Designing a nanobody against a RelE/ParE family protein

A lysine on a helix, with acidic binder side chains paired against it, is the landmark of this site on a RelE/ParE family plasmid stabilization protein from Lactobacillaceae. All structures and outcomes here come from a predictive model, and real binding may differ.

Target: MTSEKYQIRFKGAAKQDITSLYNYLKQQFGSQVAHQKVNDLQDSISKLSNLSGLGRDASELSEVLTGYHYLHLTKNTVFYQILSNESRVEILRIYSNRMDVLEHLLSDFTDYDHNE

Starting nanobody: QVQLQESGGGLVQAGGSLTLSCAVSGLTFSIEATGWFRQAPGKEREFVAAISRSGGSTYYTDSVKGRFTISRDNAKNTVFLQMNSLKPEDTAVYYCAADRQDLGVLAKYPLLYDYWGQGTQVTVSS

Structure prediction before any mutation:
């Protein structure tokens, strides 16, 4: 089925992540590089509208992340959820591959880690 | 829920002016960014202008700077695009978009906007 299309929705934290990424890249490499890298990231994320299963099941990283997906890109990992009954992909976070992505995912997304 | 309705499109001669309106309804207090995009036949949708909720931050694509002005009336929950010195290359369907976050310089990226209007046609005759 080549015509099924999912709506892409960035959650607030993901919008903050991409804003932070832009500001970091602008400071380190200038605005031209920052714009190009954000364009590339947006293009990669936009592919999920037609290929929502393009990423991997996050349960591969940890059992407690079951129900989430991730797309591992050259410089970033995009964490997302597929809401099939709403034909929507929700982009939840965008992490730099230089950080401990699993540690951040467990901290950000598990209610069952003993931080209550 | 937020709904957007554009109005004010039409046919105008080159050099003329139009004002587009975007009426925002529903949970309007949650909207922090509103923008205008346009799409000409056979082309990709492109950014035109955006405005923050306070009106203190505005952004424009280069080809419209000095000719277009974005503004808002928060009492009426309406965002306006004043288009002056119109050229045939401004011909497009104009879309209003809105988001619950202030997008800053990233307001140019349509993928970041959660809410969209249905569009209004602007045609500039030579």
């Amino acid at each position: 089925m080549t015509s099924e299309k999912y709506q892409i929705r960035f959650k607030g934290a993901a919008k903050q992540d991409i804003t932070s990424l832009y500001n970091y890249l602008k400071q380190q490499f200038g605005s031209q590089v920052a714009h190009q890298k954000v364009n590339d990231l947006q293009d990669s994320i936009s592919k999920l509208s037609n290929l929502s299963g393009l990423g991997r099941d996050a349960s591969e990283l940890s059992e407690v992340l079951t129900g989430y997906h991730y797309l591992h890109l050259t410089k970033n990992t995009v964490f997302y959820q597929i809401l099939s009954n709403e034909s929507r992909v929700e982009i939840l976070r965008i992490y730099s591959n230089r950080m401990d992505v699993l540690e951040h995912l467990l901290s950000d997304f598990t209610d069952y880690d003993h931080n209550e | 829920q937020v709904q957007l309705q554009e109005s004010g499109g039409g046919l105008v001669q080159a050099g003329g002016s139009l004002t587009l309106s975007c009426a925002v309804s529903g949970l309007t207090f949650s909207i922090e960014a509103t923008g205008w995009f346009r799409q000409a036949p056979g082309k990709e949708r492109e950014f035109v202008a955006a405005i923050s909720r306070s009106g203190g931050s505005t952004y424009y694509t280069d080809s419209v700077k000095g000719r277009f002005t974005i503004s808002r009336d928060n009492a009426k929950n309406t965002v306006f695009l004043q288009m002056n010195s119109l050229k045939p290359e401004d011909t497009a369907v104009y879309y209003c978009a809105a988001d619950r976050q202030d997008l800053g310089v990233l307001a140019k990226y349509p993928l970041l906007y959660d809410y969209w209007g249905q569009g209004t046609q602007v045609t500039v005759s030579s």

Numbering runs sequentially along each chain, not by an antibody scheme. That lysine is target Lys15, and its partners are binder Asp99 and Asp114. The nanobody's CDR3 loop also reaches the target's helical surface from Ile18 to Ser46 and a strand bearing Arg9 and Phe10. Each round edits the working design, the best so far. Residues numbered 99 to 114 belong to the binder's CDR3.

Round 1. Problem: What do p.Asp99Gln and p.Leu103Asn do to the starting design? Solution: The variant comes out far behind in the prediction and is dropped. No reliable pose emerges. Asp99 forms a salt bridge with target Lys15, which Leu103 only grazes. Neutral glutamine cannot supply that charge, a plausible cause, though the edits are not separated.

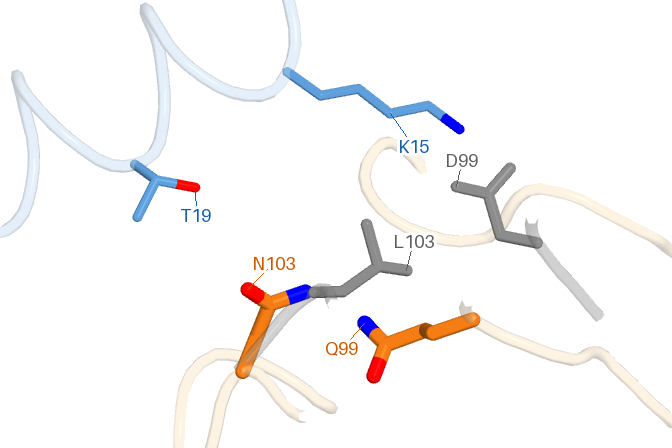
Edits p.Asp99Gln and p.Leu103Asn near target Lys15 and Thr19, with old side chains gray, new ones orange and target residues blue. In every panel, a dashed line is a polar contact in that particular model; a bond that most other predictions lack is treated as absent in the text.

Round 2. Problem: How do p.Leu103Phe, p.Tyr109Ile, p.Leu112Val and p.Asp114His fare? Solution: They fall far behind, and the model cannot place the variant confidently. In the working design, Tyr109 hydrogen-bonds to target Asn39, Leu112 rests on target Phe10, and Asp114 pairs with target Arg9 and Lys15. Disturbing any of these could be responsible.

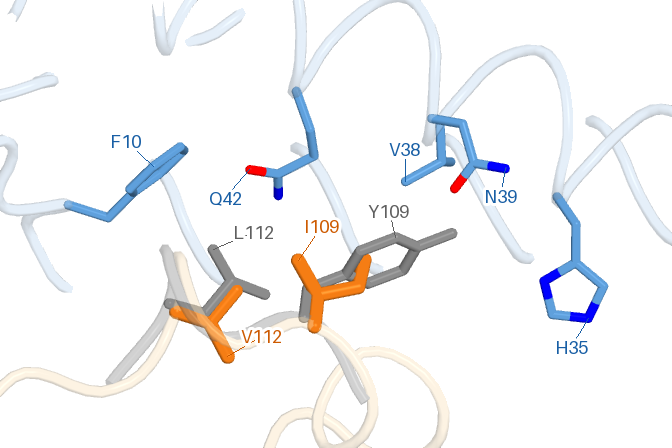
Edits p.Tyr109Ile and p.Leu112Val, overlaid on the earlier pose, with target Phe10, Val38, Asn39 and Gln42.

Round 3. Problem: What follows from p.Val105Pro and p.Pro110Ala? Solution: This pair comes out ahead in the prediction and enters the working design. Pro105 sits against target Tyr22, as valine did, while position 110 still has no stable contact. Leu106 gains target Val38, and Tyr109 gains hydrogen bonds to target His35. Proline restricts the backbone, so relocating it may seat the loop better.

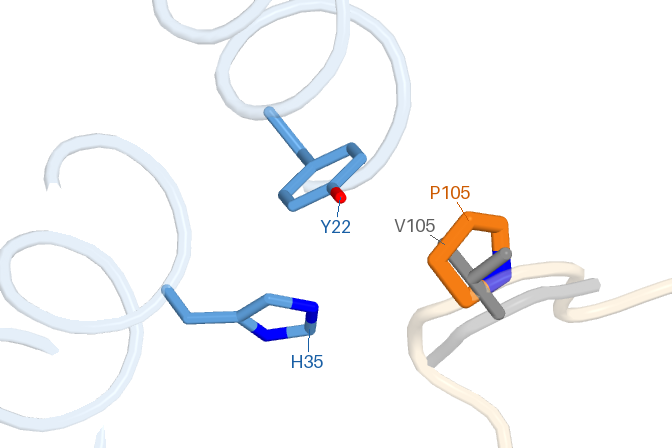
Edit p.Val105Pro beside target Tyr22 and His35.

Round 4. Problem: What about p.Ser52Asn, in the binder's CDR2, with p.Tyr109Leu? Solution: The prediction puts them behind, so neither is kept. Position 52 has no lasting contact before or after. Leu109 retains only target Gln42, losing tyrosine's hydrogen bonds to target His35 and Asn39 and its packing on Val38 and Asn39. Leu111 gains target Ile8, but Lys108 leaves His35. The thinner helix contact may explain the setback.

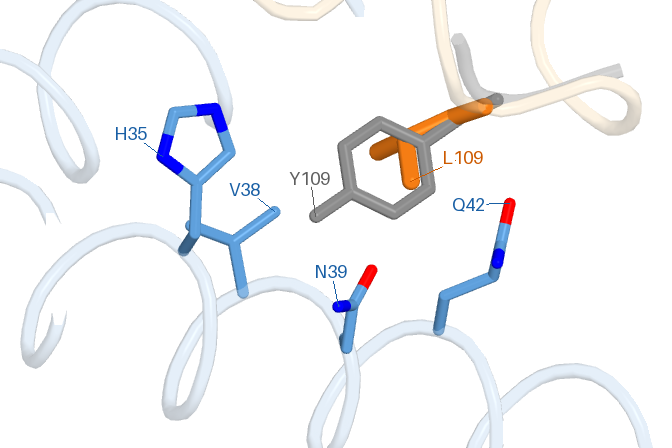
Edit p.Tyr109Leu with target His35, Val38, Asn39 and Gln42.

Round 5. Problem: Where do p.Pro105Val, p.Leu106Tyr, p.Lys108Gly and p.Tyr113Trp lead? Solution: The variant lands far behind and is set aside. Its pose is too uncertain to read. Leu106 lies against target Ile18, Thr19, Tyr22 and Val38, where a larger tyrosine might not fit, but the other edits could also contribute.

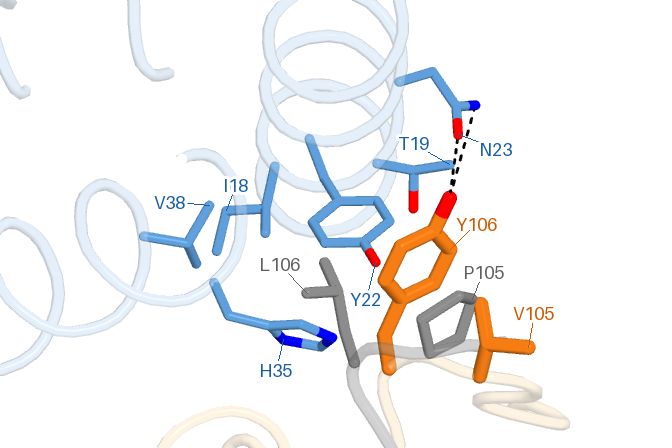
Edits p.Leu106Tyr and p.Pro105Val with target Ile18, Thr19, Tyr22 and Val38.

Round 6. Problem: What is the effect of p.Arg100Pro, p.Lys108Gly and p.Tyr109His? Solution: They come out about level, leaving the working design unchanged. Pro100 brushes target Lys15, and Gly108 gives up target His35. His109 also loses His35, but hydrogen-bonds to target Asn39 and Gln42. Leu111 picks up target Ile8 as Leu106 loses target Val38, so gains and losses may cancel.

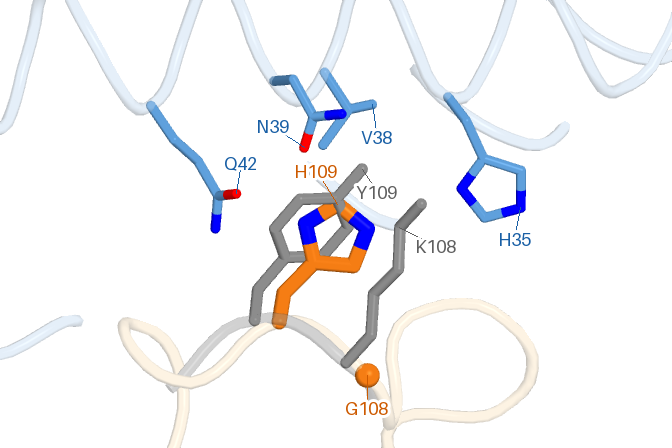
Edits p.Tyr109His and p.Lys108Gly with target His35, Val38, Asn39 and Gln42.

Round 7. Problem: How does the design respond to p.Asp99Gln, p.Leu106Tyr and p.Lys108His? Solution: It comes out far behind in the prediction, and the edits are discarded. No dependable pose shows whether His108 keeps lysine's contact with target His35. The lost charge at 99 and added bulk at 106 are both suspects, each having appeared in an earlier steep drop.

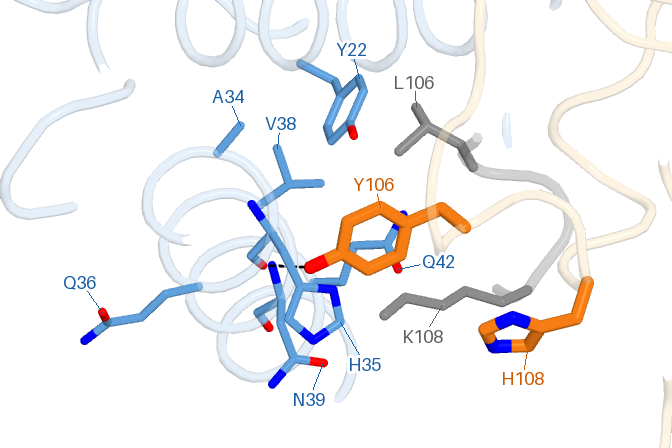
Edits p.Leu106Tyr and p.Lys108His with target Tyr22, His35 and Val38.

Round 8. Problem: What comes of p.Gln101Asp, p.Lys108Leu and p.Tyr109Leu? Solution: The result is roughly a tie, so the working design stays. Asp101 trades a hydrogen bond to target Gly12 for a salt bridge with target Lys15, but Asp99 loses its packing there and Leu112 its backbone bond. Leu108 keeps target His35. This time Leu109 covers target Val38, Asn39 and Gln42, and the backbone at 110 and 111 bonds to Gln42. The exchanges appear to balance.

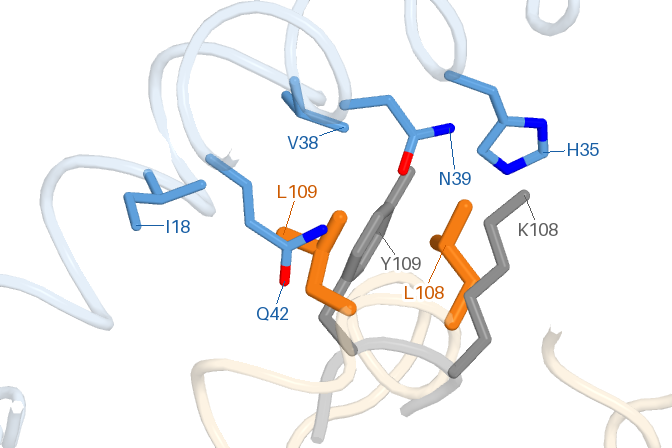
Edits p.Tyr109Leu and p.Lys108Leu with target His35, Val38, Asn39 and Gln42.

Round 9. Problem: How do p.Arg100Pro, p.Gln101Val, p.Leu106Val and p.Tyr109Leu perform? Solution: Together they move ahead in the prediction, and all are carried forward. Pro100 skims target Lys15, while Val101, giving up target Gly12, joins Leu103 against the lysine, whose long hydrocarbon stem suits nonpolar neighbors. The smaller Val106 keeps target Ile18 and Tyr22. Leu109 sheds tyrosine's hydrogen bonds but covers target Val38, Asn39 and Gln42. Ala110 gains a backbone bond to Gln42, and Leu111 reaches target Ile8. Leu109 has now appeared behind, level and ahead, so its value seems to depend on the accompanying edits.

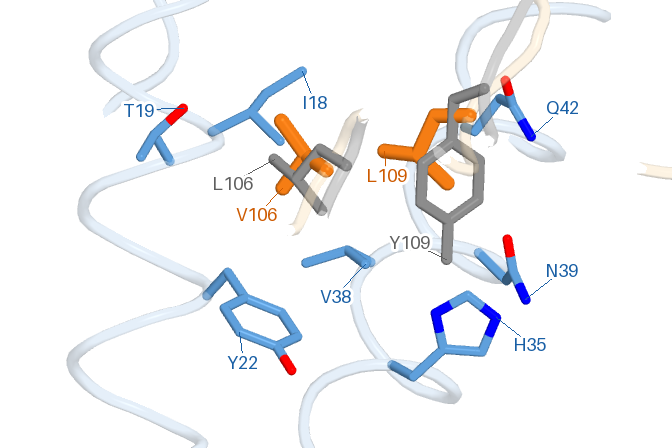
Edits p.Tyr109Leu and p.Leu106Val with target Ile18, Tyr22, Val38, Asn39 and Gln42.

Round 10. Problem: What happens with p.Pro105Gly and p.Leu111Asp? Solution: The variant comes out behind and is not adopted. Gly105 scarcely meets target Tyr22. Asp111 hydrogen-bonds to target Gln42 but abandons leucine's packing on Ile8, Phe10, Gln42 and Ser46, and neighboring 109 and 110 lose contacts too. A charge probably suits this largely nonpolar patch poorly, and glycine may loosen the loop.

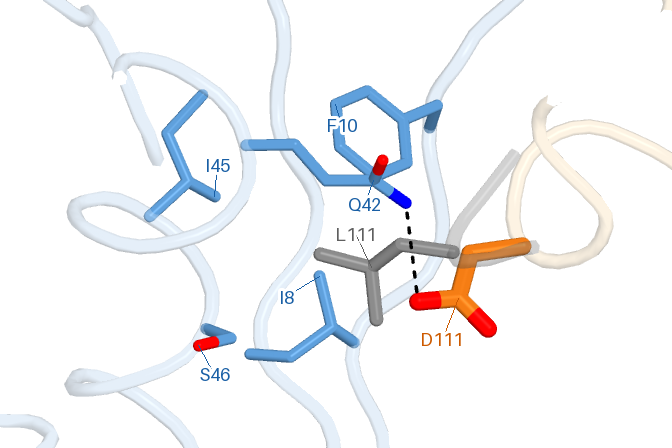
Edit p.Leu111Asp with target Ile8, Phe10, Gln42 and Ser46.

Round 11. Problem: How do p.Asp99Thr and p.Ala110Gly compare with the working design? Solution: They trail it by a wide margin in the prediction and are dropped. Thr99 offers target Lys15 a hydrogen bond in place of the salt bridge, while Gly110 preserves the backbone bond to target Gln42. The lost charge is the likelier cause, though glycine's flexibility may add to it.

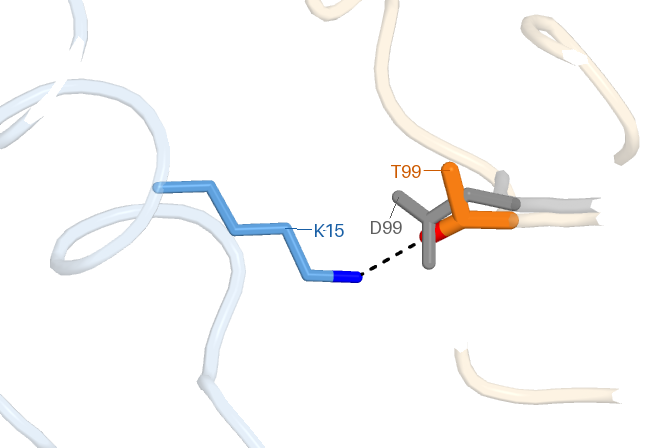
Edit p.Asp99Thr beside target Lys15.

Round 12. Problem: What do p.Asp99Tyr and p.Pro105Arg bring? Solution: This pair finishes far behind, so the working design stands. The model finds no convincing pose. Tyrosine removes the charge facing target Lys15, and arginine puts a long, positive side chain where compact proline meets target Tyr22. Either could unsettle the complex.

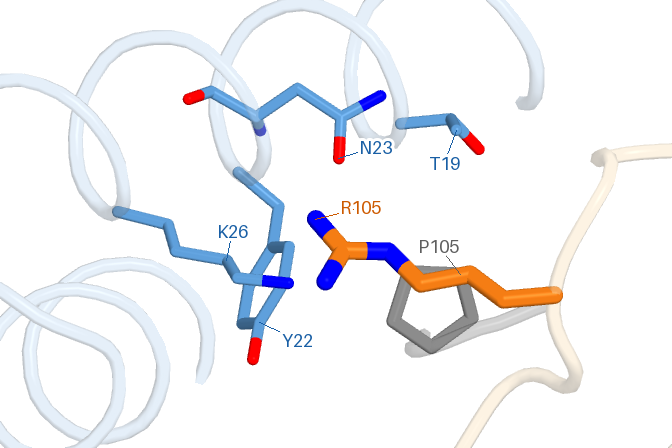
Edit p.Pro105Arg, overlaid on the earlier pose, with target Thr19, Tyr22, Asn23 and Lys26.

Round 13. Problem: What results from p.Glu32Lys and p.Ala33Ile, in the binder's CDR1, plus p.Lys108Gly? Solution: The variant comes out ahead in the prediction and becomes the working design. Neither CDR1 position steadily touches the target before or after, and Gly108 gives up target His35. The contacts do not explain this gain.

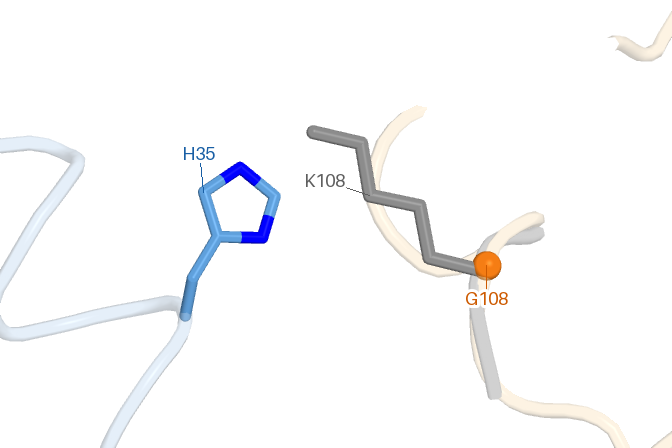
Edit p.Lys108Gly near target His35.

Round 14. Problem: Where do p.Leu103Lys, p.Pro105Ala, p.Leu111Trp and p.Asp114Gly leave the design? Solution: They leave it far behind, and none is retained. With no trustworthy pose, the causes are conjecture. Lys103 brings like charge toward target Lys15, and Gly114 removes a salt bridge to it. Ala105 offers target Thr19 and Tyr22 less surface, while Trp111 may crowd target Phe10.

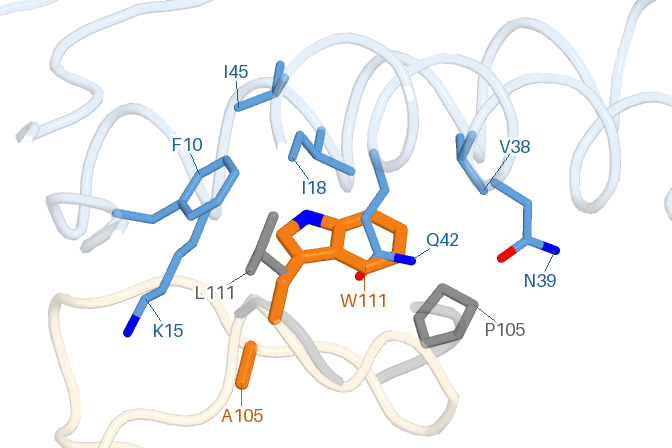
Edits p.Leu111Trp and p.Pro105Ala, overlaid on the earlier pose, with target Phe10, Ile18 and Gln42.

Round 15. Problem: What do p.Pro105Ile and p.Leu111His change? Solution: The prediction places them far behind, and they are discarded. Ile105 keeps target Tyr22 but loses Thr19. His111 only grazes target Phe10 and Gln42, where leucine packed closely. Val106 also loses target Ile18, and Leu109 loses target Val38 and Asn39, suggesting that the loop sits less snugly.

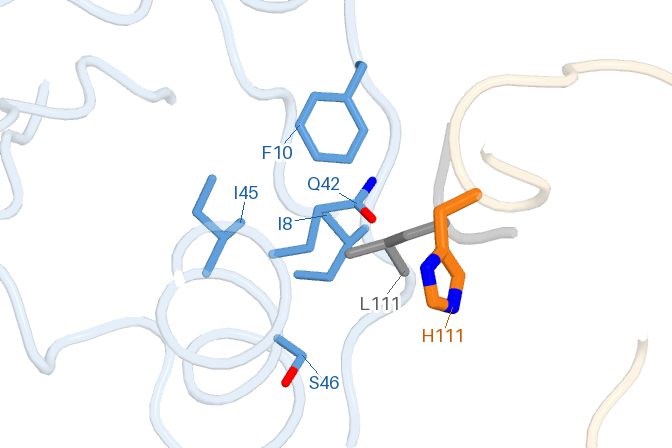
Edit p.Leu111His with target Ile8, Phe10, Gln42 and Ser46.

The best design overall combines the edits of rounds 3, 9 and 13. It comes out far ahead of the start in the prediction, with a confidently modelled interface.

Final nanobody: QVQLQESGGGLVQAGGSLTLSCAVSGLTFSIKITGWFRQAPGKEREFVAAISRSGGSTYYTDSVKGRFTISRDNAKNTVFLQMNSLKPEDTAVYYCAADPVDLGPVAGLALLYDYWGQGTQVTVSS

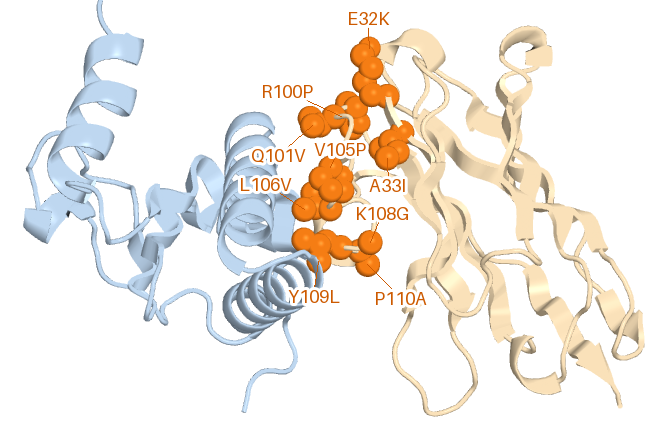
The final complex, with the target pale blue, the binder pale orange and side chains differing from the start as orange spheres.

What does this target want? The predictions favor a CDR3 that surrounds target Lys15, with acidic Asp99 and Asp114 at its charge and nonpolar Val101 and Leu103 alongside. They favor compact Pro105 and Val106 against the target helix bearing Ile18, Thr19 and Tyr22. Leucine serves at 111 and 112, over the nonpolar patch around target Phe10, and the backbone there and at 110 bonds to target Gln42 and Lys15. Position 109 is more tolerant, with tyrosine, histidine or leucine able to cover target Val38 and Gln42, and contact with target His35 appears dispensable.

The predictions discourage removing the charge at 99 or 114, placing tyrosine at 106, replacing Pro105, and putting charged, polar or bulky residues at 111. Because every round combines edits, these preferences are inferred from patterns and are not isolated effects.